# Varying a minibinder against NAD-glutamate dehydrogenase

The target was NAD-glutamate dehydrogenase.

Target sequence: MTDDAPVTEQPDTRPLDELLDDIYHGQERISQADIYRRAVAAELPAELLTRIAALPQGEYAVDEAADLLGGTVA

Starting binder: SIAAIIIAILRTIIAKLLKPRDKIALKIRKARKELREAIREGRGGREIRELEELIIFLARIVRRYDIPISFLRSIIRYLQ

Backbone model:
């Protein structure tokens, strides 16, 4: 009856979720550069900033950004 | 060039598909937020089930847009 700790808990989705809810307010697609700029202004952790910086140039819908950046609240 | 013209046409088609698709993606996110609030506030199980079913329904619609969009994007990558 020994179980390992669940692996599925994600430690840091709230700052990303809050950012995405804020910046997609009425906008359907937002550029990688704008997501990064807003993430810096919102003081997101450096790990998330690195993930955002690694995104290809282009525009992202809210669900695409959430999936690519690890915010899988599903 | 001919390839550039084709790519421009494909990107126009993609943009037309993305517009309704992205609106539905926003509705899904809003519905998920409402579901979290309903659970937190202890609202009835019927409301929770209805929200869950709405989210599933909308996600299927988004997928039906995403399949052709992904295909058209793959064609653009081939032409570049």
């Amino acid at each position: 009856m020994t179980d390992d700790a669940p692996v599925t808990e994600q430690p840091d989705t709230r700052p990303l979720d809050e950012l995405l809810d804020d910046i997609y307010h009425g906008q359907e697609r937002i550029s990688q550069a704008d997501i990064y700029r807003r993430a810096v202004a919102a003081e997101l952790p450096a790990e998330l900033l690195t993930r955002i910086a690694a995104l290809p140039q282009g525009e992202y819908a809210v669900d695409e950004a959430a999936d690519l950046l690890g915010g899988t609240v599903a | 060039s001919i390839a550039a013209i084709i790519i421009a046409i494909l990107r126009t088609i993609i943009a037309k598909l993305l517009k309704p698709r992205d609106k539905i993606a926003l509705k899904i996110r809003k519905a998920r937020k409402e579901l979290r609030e309903a659970i937190r506030e202890g609202r009835g199980g019927r409301e929770i089930r209805e929200l869950e079913e709405l989210i599933i329904f909308l996600a299927r619609i988004v997928r039906r847009y995403d399949i052709p969009i992904s295909f058209l994007r793959s064609i653009i990558r081939y032409l570049q």

All structures and outcomes here were computed rather than measured, and real binding may differ.

## Round 1: I28L and R29Y

In the binder's first helix, Ile28 made no lasting target contact, while Arg29 formed salt bridges with target Asp17 and Asp21 and lay against Leu20 and Val62. The double mutant ranked better and became the reference, the design to build on and compare against.

Leu28 also stayed clear of the target. Tyr29 hydrogen-bonded to target Asp21 and covered Leu20, Val62, Asp63 and Ala66. Broader packing by the ring probably outweighed the lost salt bridges, although neither mutation was tested alone.

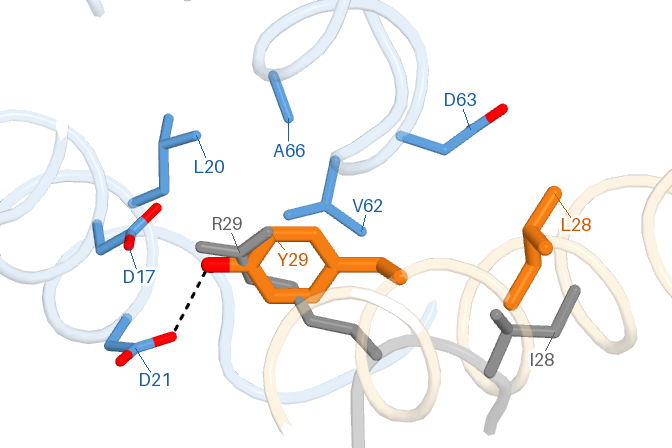
R29Y and I28L with target Asp17, Leu20, Asp21 and Val62; old side chains are gray, new ones orange and target residues blue. Dashes in these pictures mark polar contacts in a single prediction; the text goes by what most predictions agree on, which may be fewer bonds.

## Round 2: D22I and K23W

Binder Asp22 formed a salt bridge with target Arg29, and binder Lys23 touched target Gln27. Making both hydrophobic was predicted to be very damaging. No reliable binding pose emerged, possibly in part because the target arginine lost its charge partner.

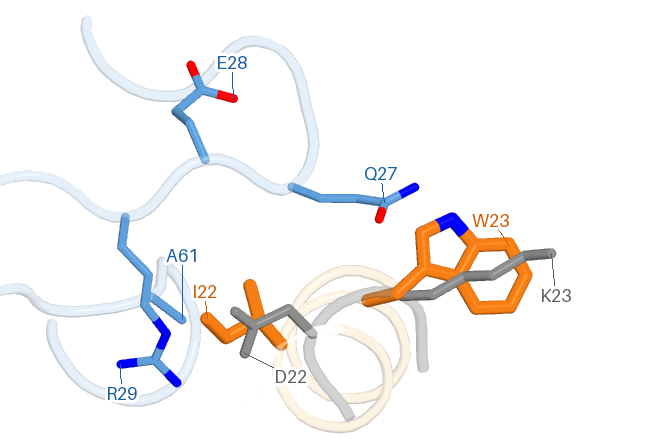
D22I and K23W, overlaid on the reference pose, with target Gln27 and Arg29.

## Round 3: R21I and D22T

Binder Arg21 paired with target Asp63 and Glu64, beside the bridge from binder Asp22 to target Arg29. The calculation strongly disfavored these mutations and could not place the binder with confidence. Neutral side chains presumably could not stand in for this pattern of opposite charges.

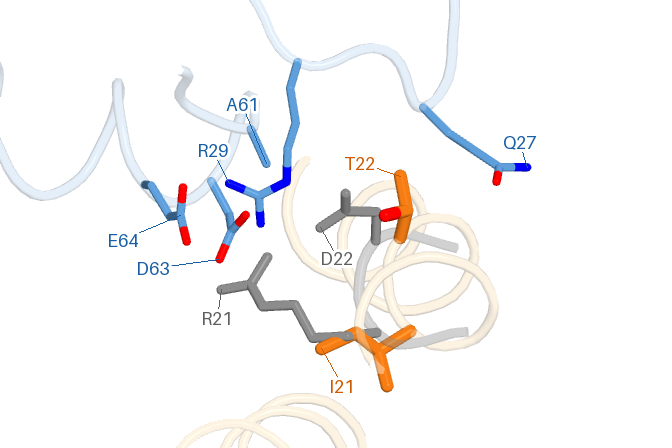
R21I and D22T, overlaid on the reference pose, with target Arg29, Asp63 and Glu64.

## Round 4: L26I and Y29R

Binder Leu26 rested on target Gly26, while binder Tyr29 covered the patch around target Val62. This variant ranked worse.

Ile26 touched target Tyr24, Glu28 and Val62. The restored arginine regained its bridges to target Asp17 and Asp21 but did not pack against Asp63 or Ala66, and binder Arg21 lost target Glu64. This supported a preference for tyrosine, though L26I may have contributed.

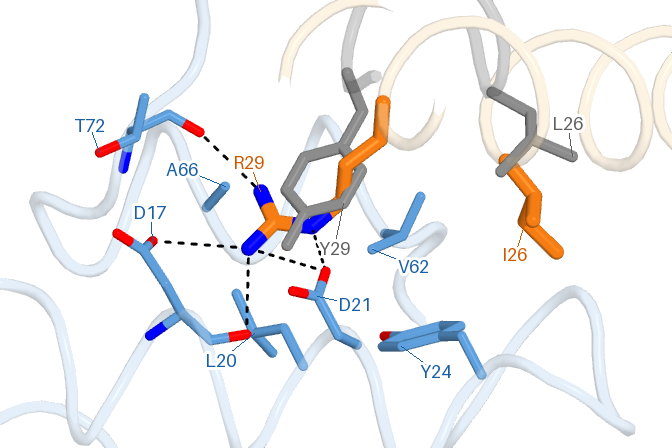
Y29R and L26I with target Asp17, Asp21, Tyr24 and Val62.

## Round 5: L18E and D22G

Binder Leu18 and Asp22 both leaned on target Arg29, the aspartate also pairing with its charge. Together the mutations were predicted to be harmful. Glu18 only grazed that arginine and Gly22 held no contact, so the new acid apparently failed to replace the old one.

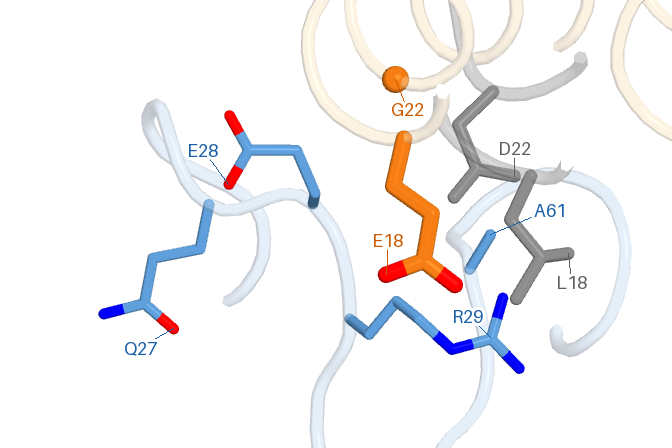
D22G and L18E with target Gln27, Glu28 and Arg29.

## Round 6: L18E and Y29N

Binder Leu18 touched target Arg29, and binder Tyr29 combined broad packing with a hydrogen bond to target Asp21. The variant was predicted to bind far worse, and its placement was uncertain. Asparagine can form hydrogen bonds, but it probably offered too little surface to replace the ring.

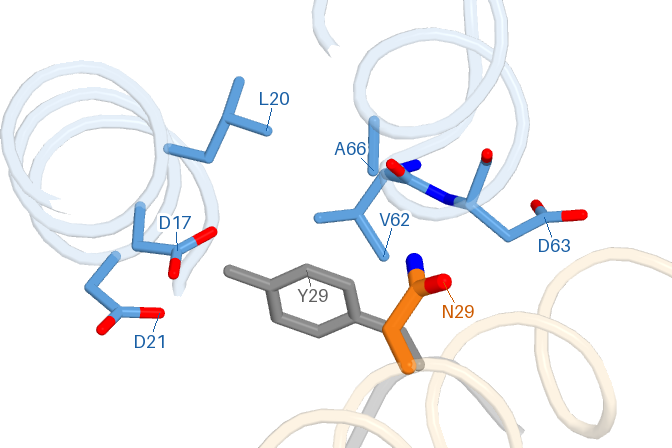
Y29N, overlaid on the reference pose, with target Leu20, Asp21 and Val62.

## Round 7: L18W and R73W

Binder Leu18 contacted target Arg29, and Arg73, on the binder's second helix, held a like charge near it. Two tryptophans here ranked far worse, giving no dependable pose. Their bulk may have outweighed any relief of repulsion, but there were no contacts to confirm this.

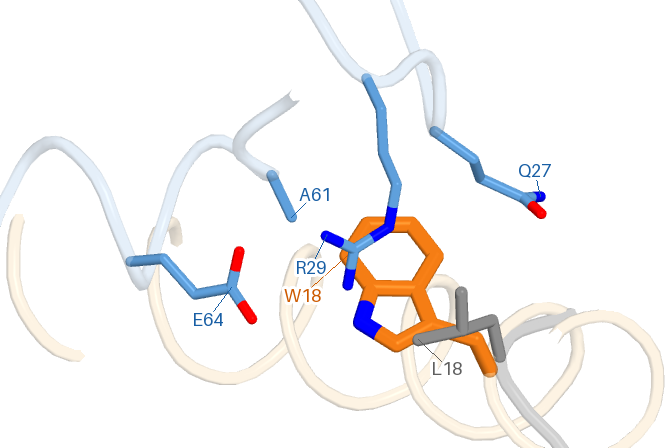
L18W, overlaid on the reference pose, with target Gln27, Arg29 and Glu64.

## Round 8: Y29I and R36Y

Two helical turns beyond Tyr29 and its largely nonpolar contacts, binder Arg36 bridged to target Asp17 and touched Val73. Replacing both was strongly disfavored by the calculation. No convincing complex formed, plausibly because ring packing, a hydrogen bond and a charge pair were removed together.

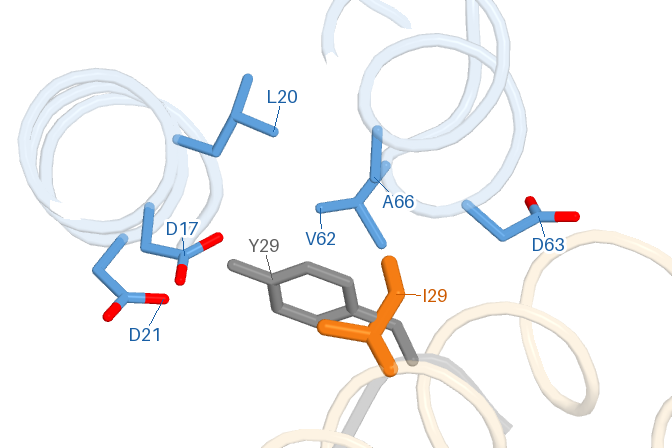
Y29I, overlaid on the reference pose, with target Leu20, Asp21 and Val62.

## Round 9: L18E

Binder Leu18 lay against target Arg29 without complementing its charge. Glutamate alone was predicted to be advantageous, and this variant became the reference.

Glu18 kept the packing and added a salt bridge to that arginine, while binder Arg32 gained one with target Asp67. A second acid beside Asp22 seemed to suit the site. By comparison, D22G and Y29N were the likely liabilities in rounds 5 and 6: a paired change can hide a useful mutation.

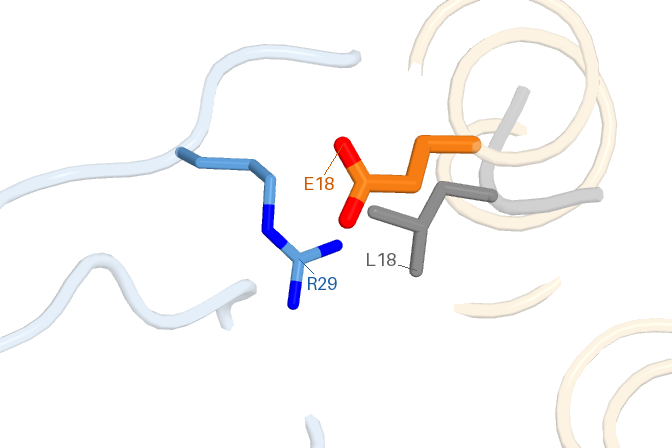
L18E with target Arg29.

## Round 10: E18I and K23R

Binder Glu18 now paired with target Arg29, and binder Lys23 still touched target Gln27. With both mutated, the design was predicted to bind worse. Ile18 and Arg23 kept those respective partners, but the salt bridge disappeared and binder Asp22 lost contact with target Gln27. The missing charge was the likeliest cause.

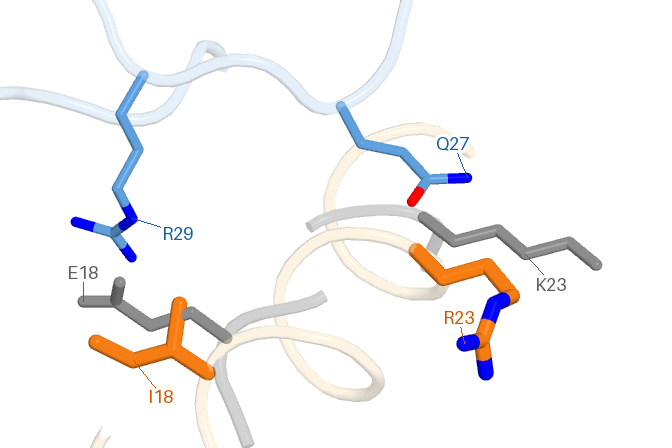
E18I and K23R with target Gln27 and Arg29.

## Round 11: R21F

Binder Arg21 bridged to target Asp63 and Glu64, despite lying near the positive target Arg29. This single mutation was predicted to be highly damaging and left the pose unresolved. Attraction to the two acids, which phenylalanine cannot supply, apparently mattered more than the nearby repulsion.

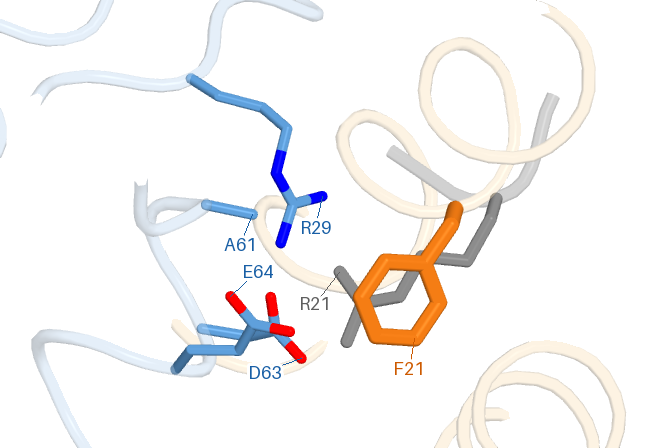
R21F, overlaid on the reference pose, with target Arg29, Asp63 and Glu64.

## Round 12: A25G and L26R

Binder Ala25 sat against target Asp63, and binder Leu26 against target Gly26. The calculation favored this pair, and both were carried into the new reference.

Arg26 hydrogen-bonded to the backbone of target Tyr24 and Gly26 and packed against Gly26 and Val62. Gly25 scarcely reached target Asp63, and binder Arg32 lost its bridge to target Asp67. Arginine's long reach to the loop's backbone oxygens may explain the gain, though glycine's share was not isolated.

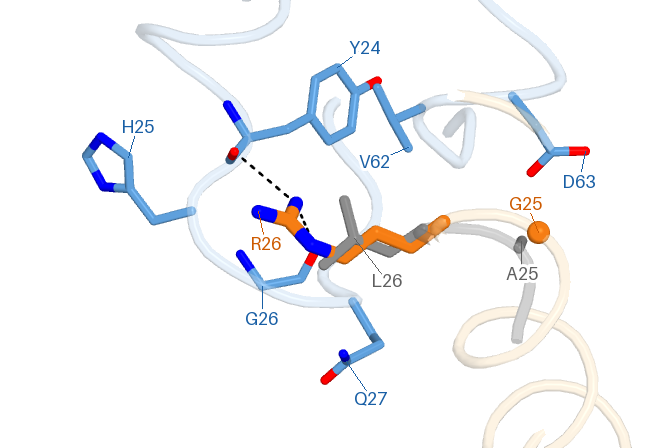
L26R and A25G with target Tyr24, Gly26, Val62 and Asp63.

## Round 13: D22Y and R32Y

Binder Asp22 contacted target Gln27 and Arg29, whereas binder Arg32 only brushed target Asp67. The double tyrosine variant ranked far worse and could not be positioned reliably. Losing the aspartate's salt bridge seemed the more probable cause, given how little Arg32 touched.

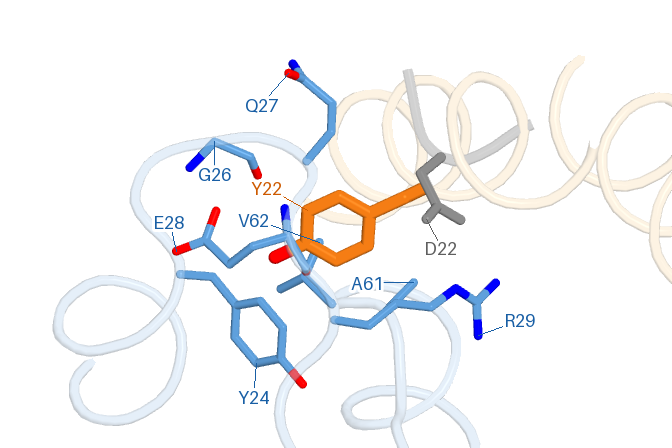
D22Y, overlaid on the reference pose, with target Gln27, Glu28 and Arg29.

## Round 14: R21M and D22Q

Binder Arg21 and Asp22 still matched the charges of target Asp63, Glu64 and Arg29. Methionine and glutamine were predicted to be very harmful, with no trustworthy pose. These flexible side chains fared poorly like the branched ones of round 3, again suggesting a need for charge.

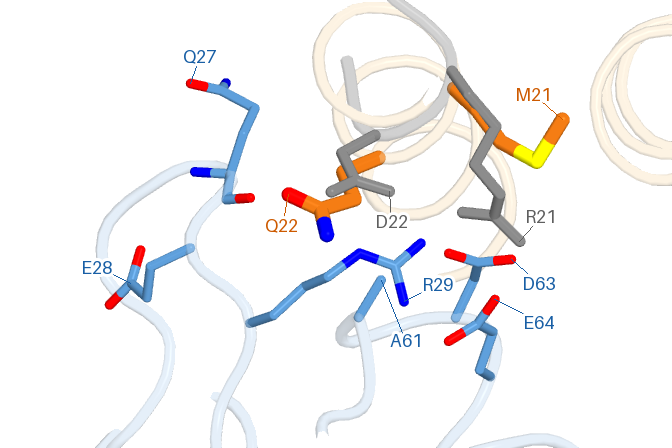
R21M and D22Q, overlaid on the reference pose, with target Arg29, Asp63 and Glu64.

## Round 15: G25S and R26F

Binder Gly25 hardly met target Asp63, while binder Arg26 held the target loop's backbone. The mutant ranked far worse.

Ser25 gained hydrogen bonds to target Asp63, but binder Tyr29 lost its contact there. Phe26 lay against target His25 and Gly26 without arginine's hydrogen bonds. The serine's new contacts apparently did not repay these losses.

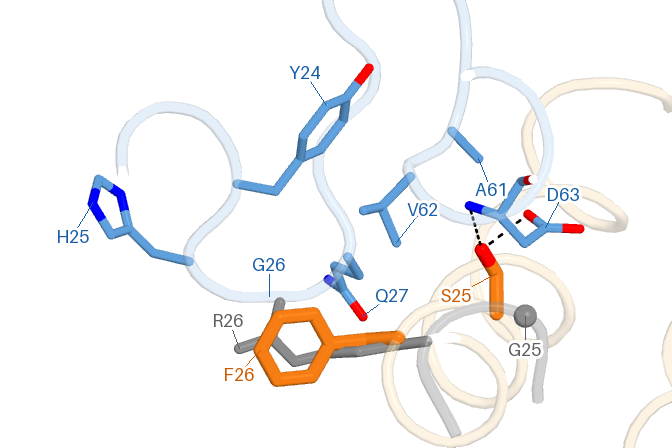
R26F and G25S with target Tyr24, His25, Gly26 and Asp63.

## Round 16: D22G and Y29H

Binder Asp22 engaged target Gln27 and Arg29, and binder Tyr29 now also hydrogen-bonded to the backbone of target Asp17. This combination was predicted to bind much worse.

His29 kept target Asp21, Val62, Asp63 and Ala66 but lost Leu20 and Asp17. Gly22 merely skimmed target Glu28, and binder Arg26 traded its backbone bonds for a bridge to that glutamate. Both the smaller ring and the missing acid may have contributed.

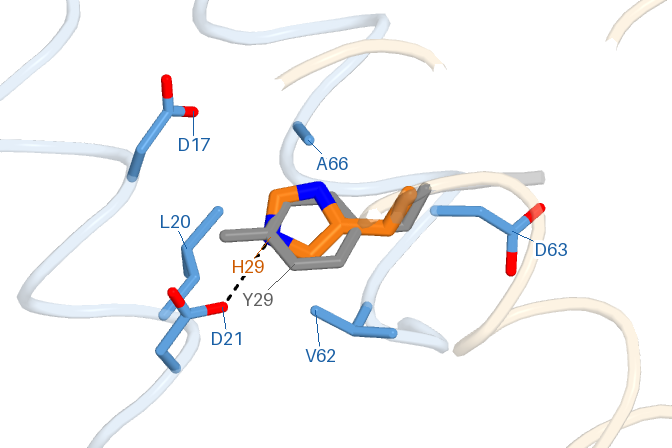
Y29H with target Asp17, Leu20, Asp21 and Val62.

## Round 17: R36K

Binder Arg36 hydrogen-bonded to target Thr13, bridged to Asp17 and touched Val73. Lysine was strongly disfavored by the calculation.

Lys36 made no persistent contact, the pose shifted, and binder Arg26 lost target Gly26. Positive charge alone seemed insufficient, probably because lysine lacks arginine's reach and its broad hydrogen-bonding tip.

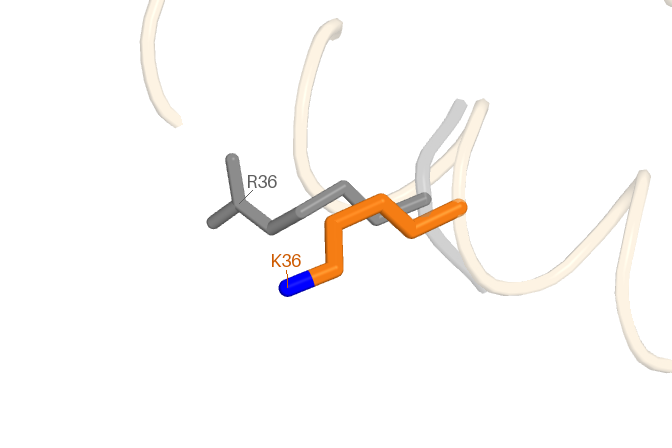
R36K, with the old binder overlaid on the new pose and no target residue near enough to draw.

## The final design

The round 12 reference, carrying L18E, A25G, L26R, I28L and R29Y, was the best overall. It ranked far better than the start, and its interface was predicted with confidence.

Final binder: SIAAIIIAILRTIIAKLEKPRDKIGRKLYKARKELREAIREGRGGREIRELEELIIFLARIVRRYDIPISFLRSIIRYLQ

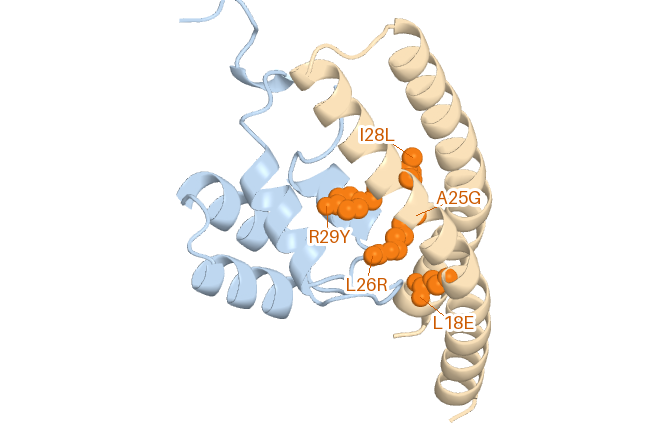
The final complex, with the target pale blue, the binder pale orange and side chains that differ from the start as orange spheres.

## What this target wants from a binder

The predictions favored an interface carried by the binder's first helix. At one end, acids at positions 18 and 22 met target Arg29, while arginine at 21 met target Asp63 and Glu64. In the middle, arginine at 26, accompanied by glycine at 25, held the target's loop backbone, and tyrosine at 29 covered target Leu20, Val62 and Ala66 while bonding to Asp21. Farther along, arginine at 36 reached target Thr13 and Asp17.

The calculation disfavored variants that neutralized binder positions 18, 21 or 22, replaced Tyr29, or shortened Arg36 to lysine. Designs with aromatic residues at 18, 21, 22, 23 or 26 also ranked poorly, although only R21F was tested alone. Overall, the predictions favored matched charges and hydrogen bonds around one well-packed tyrosine over added hydrophobic bulk.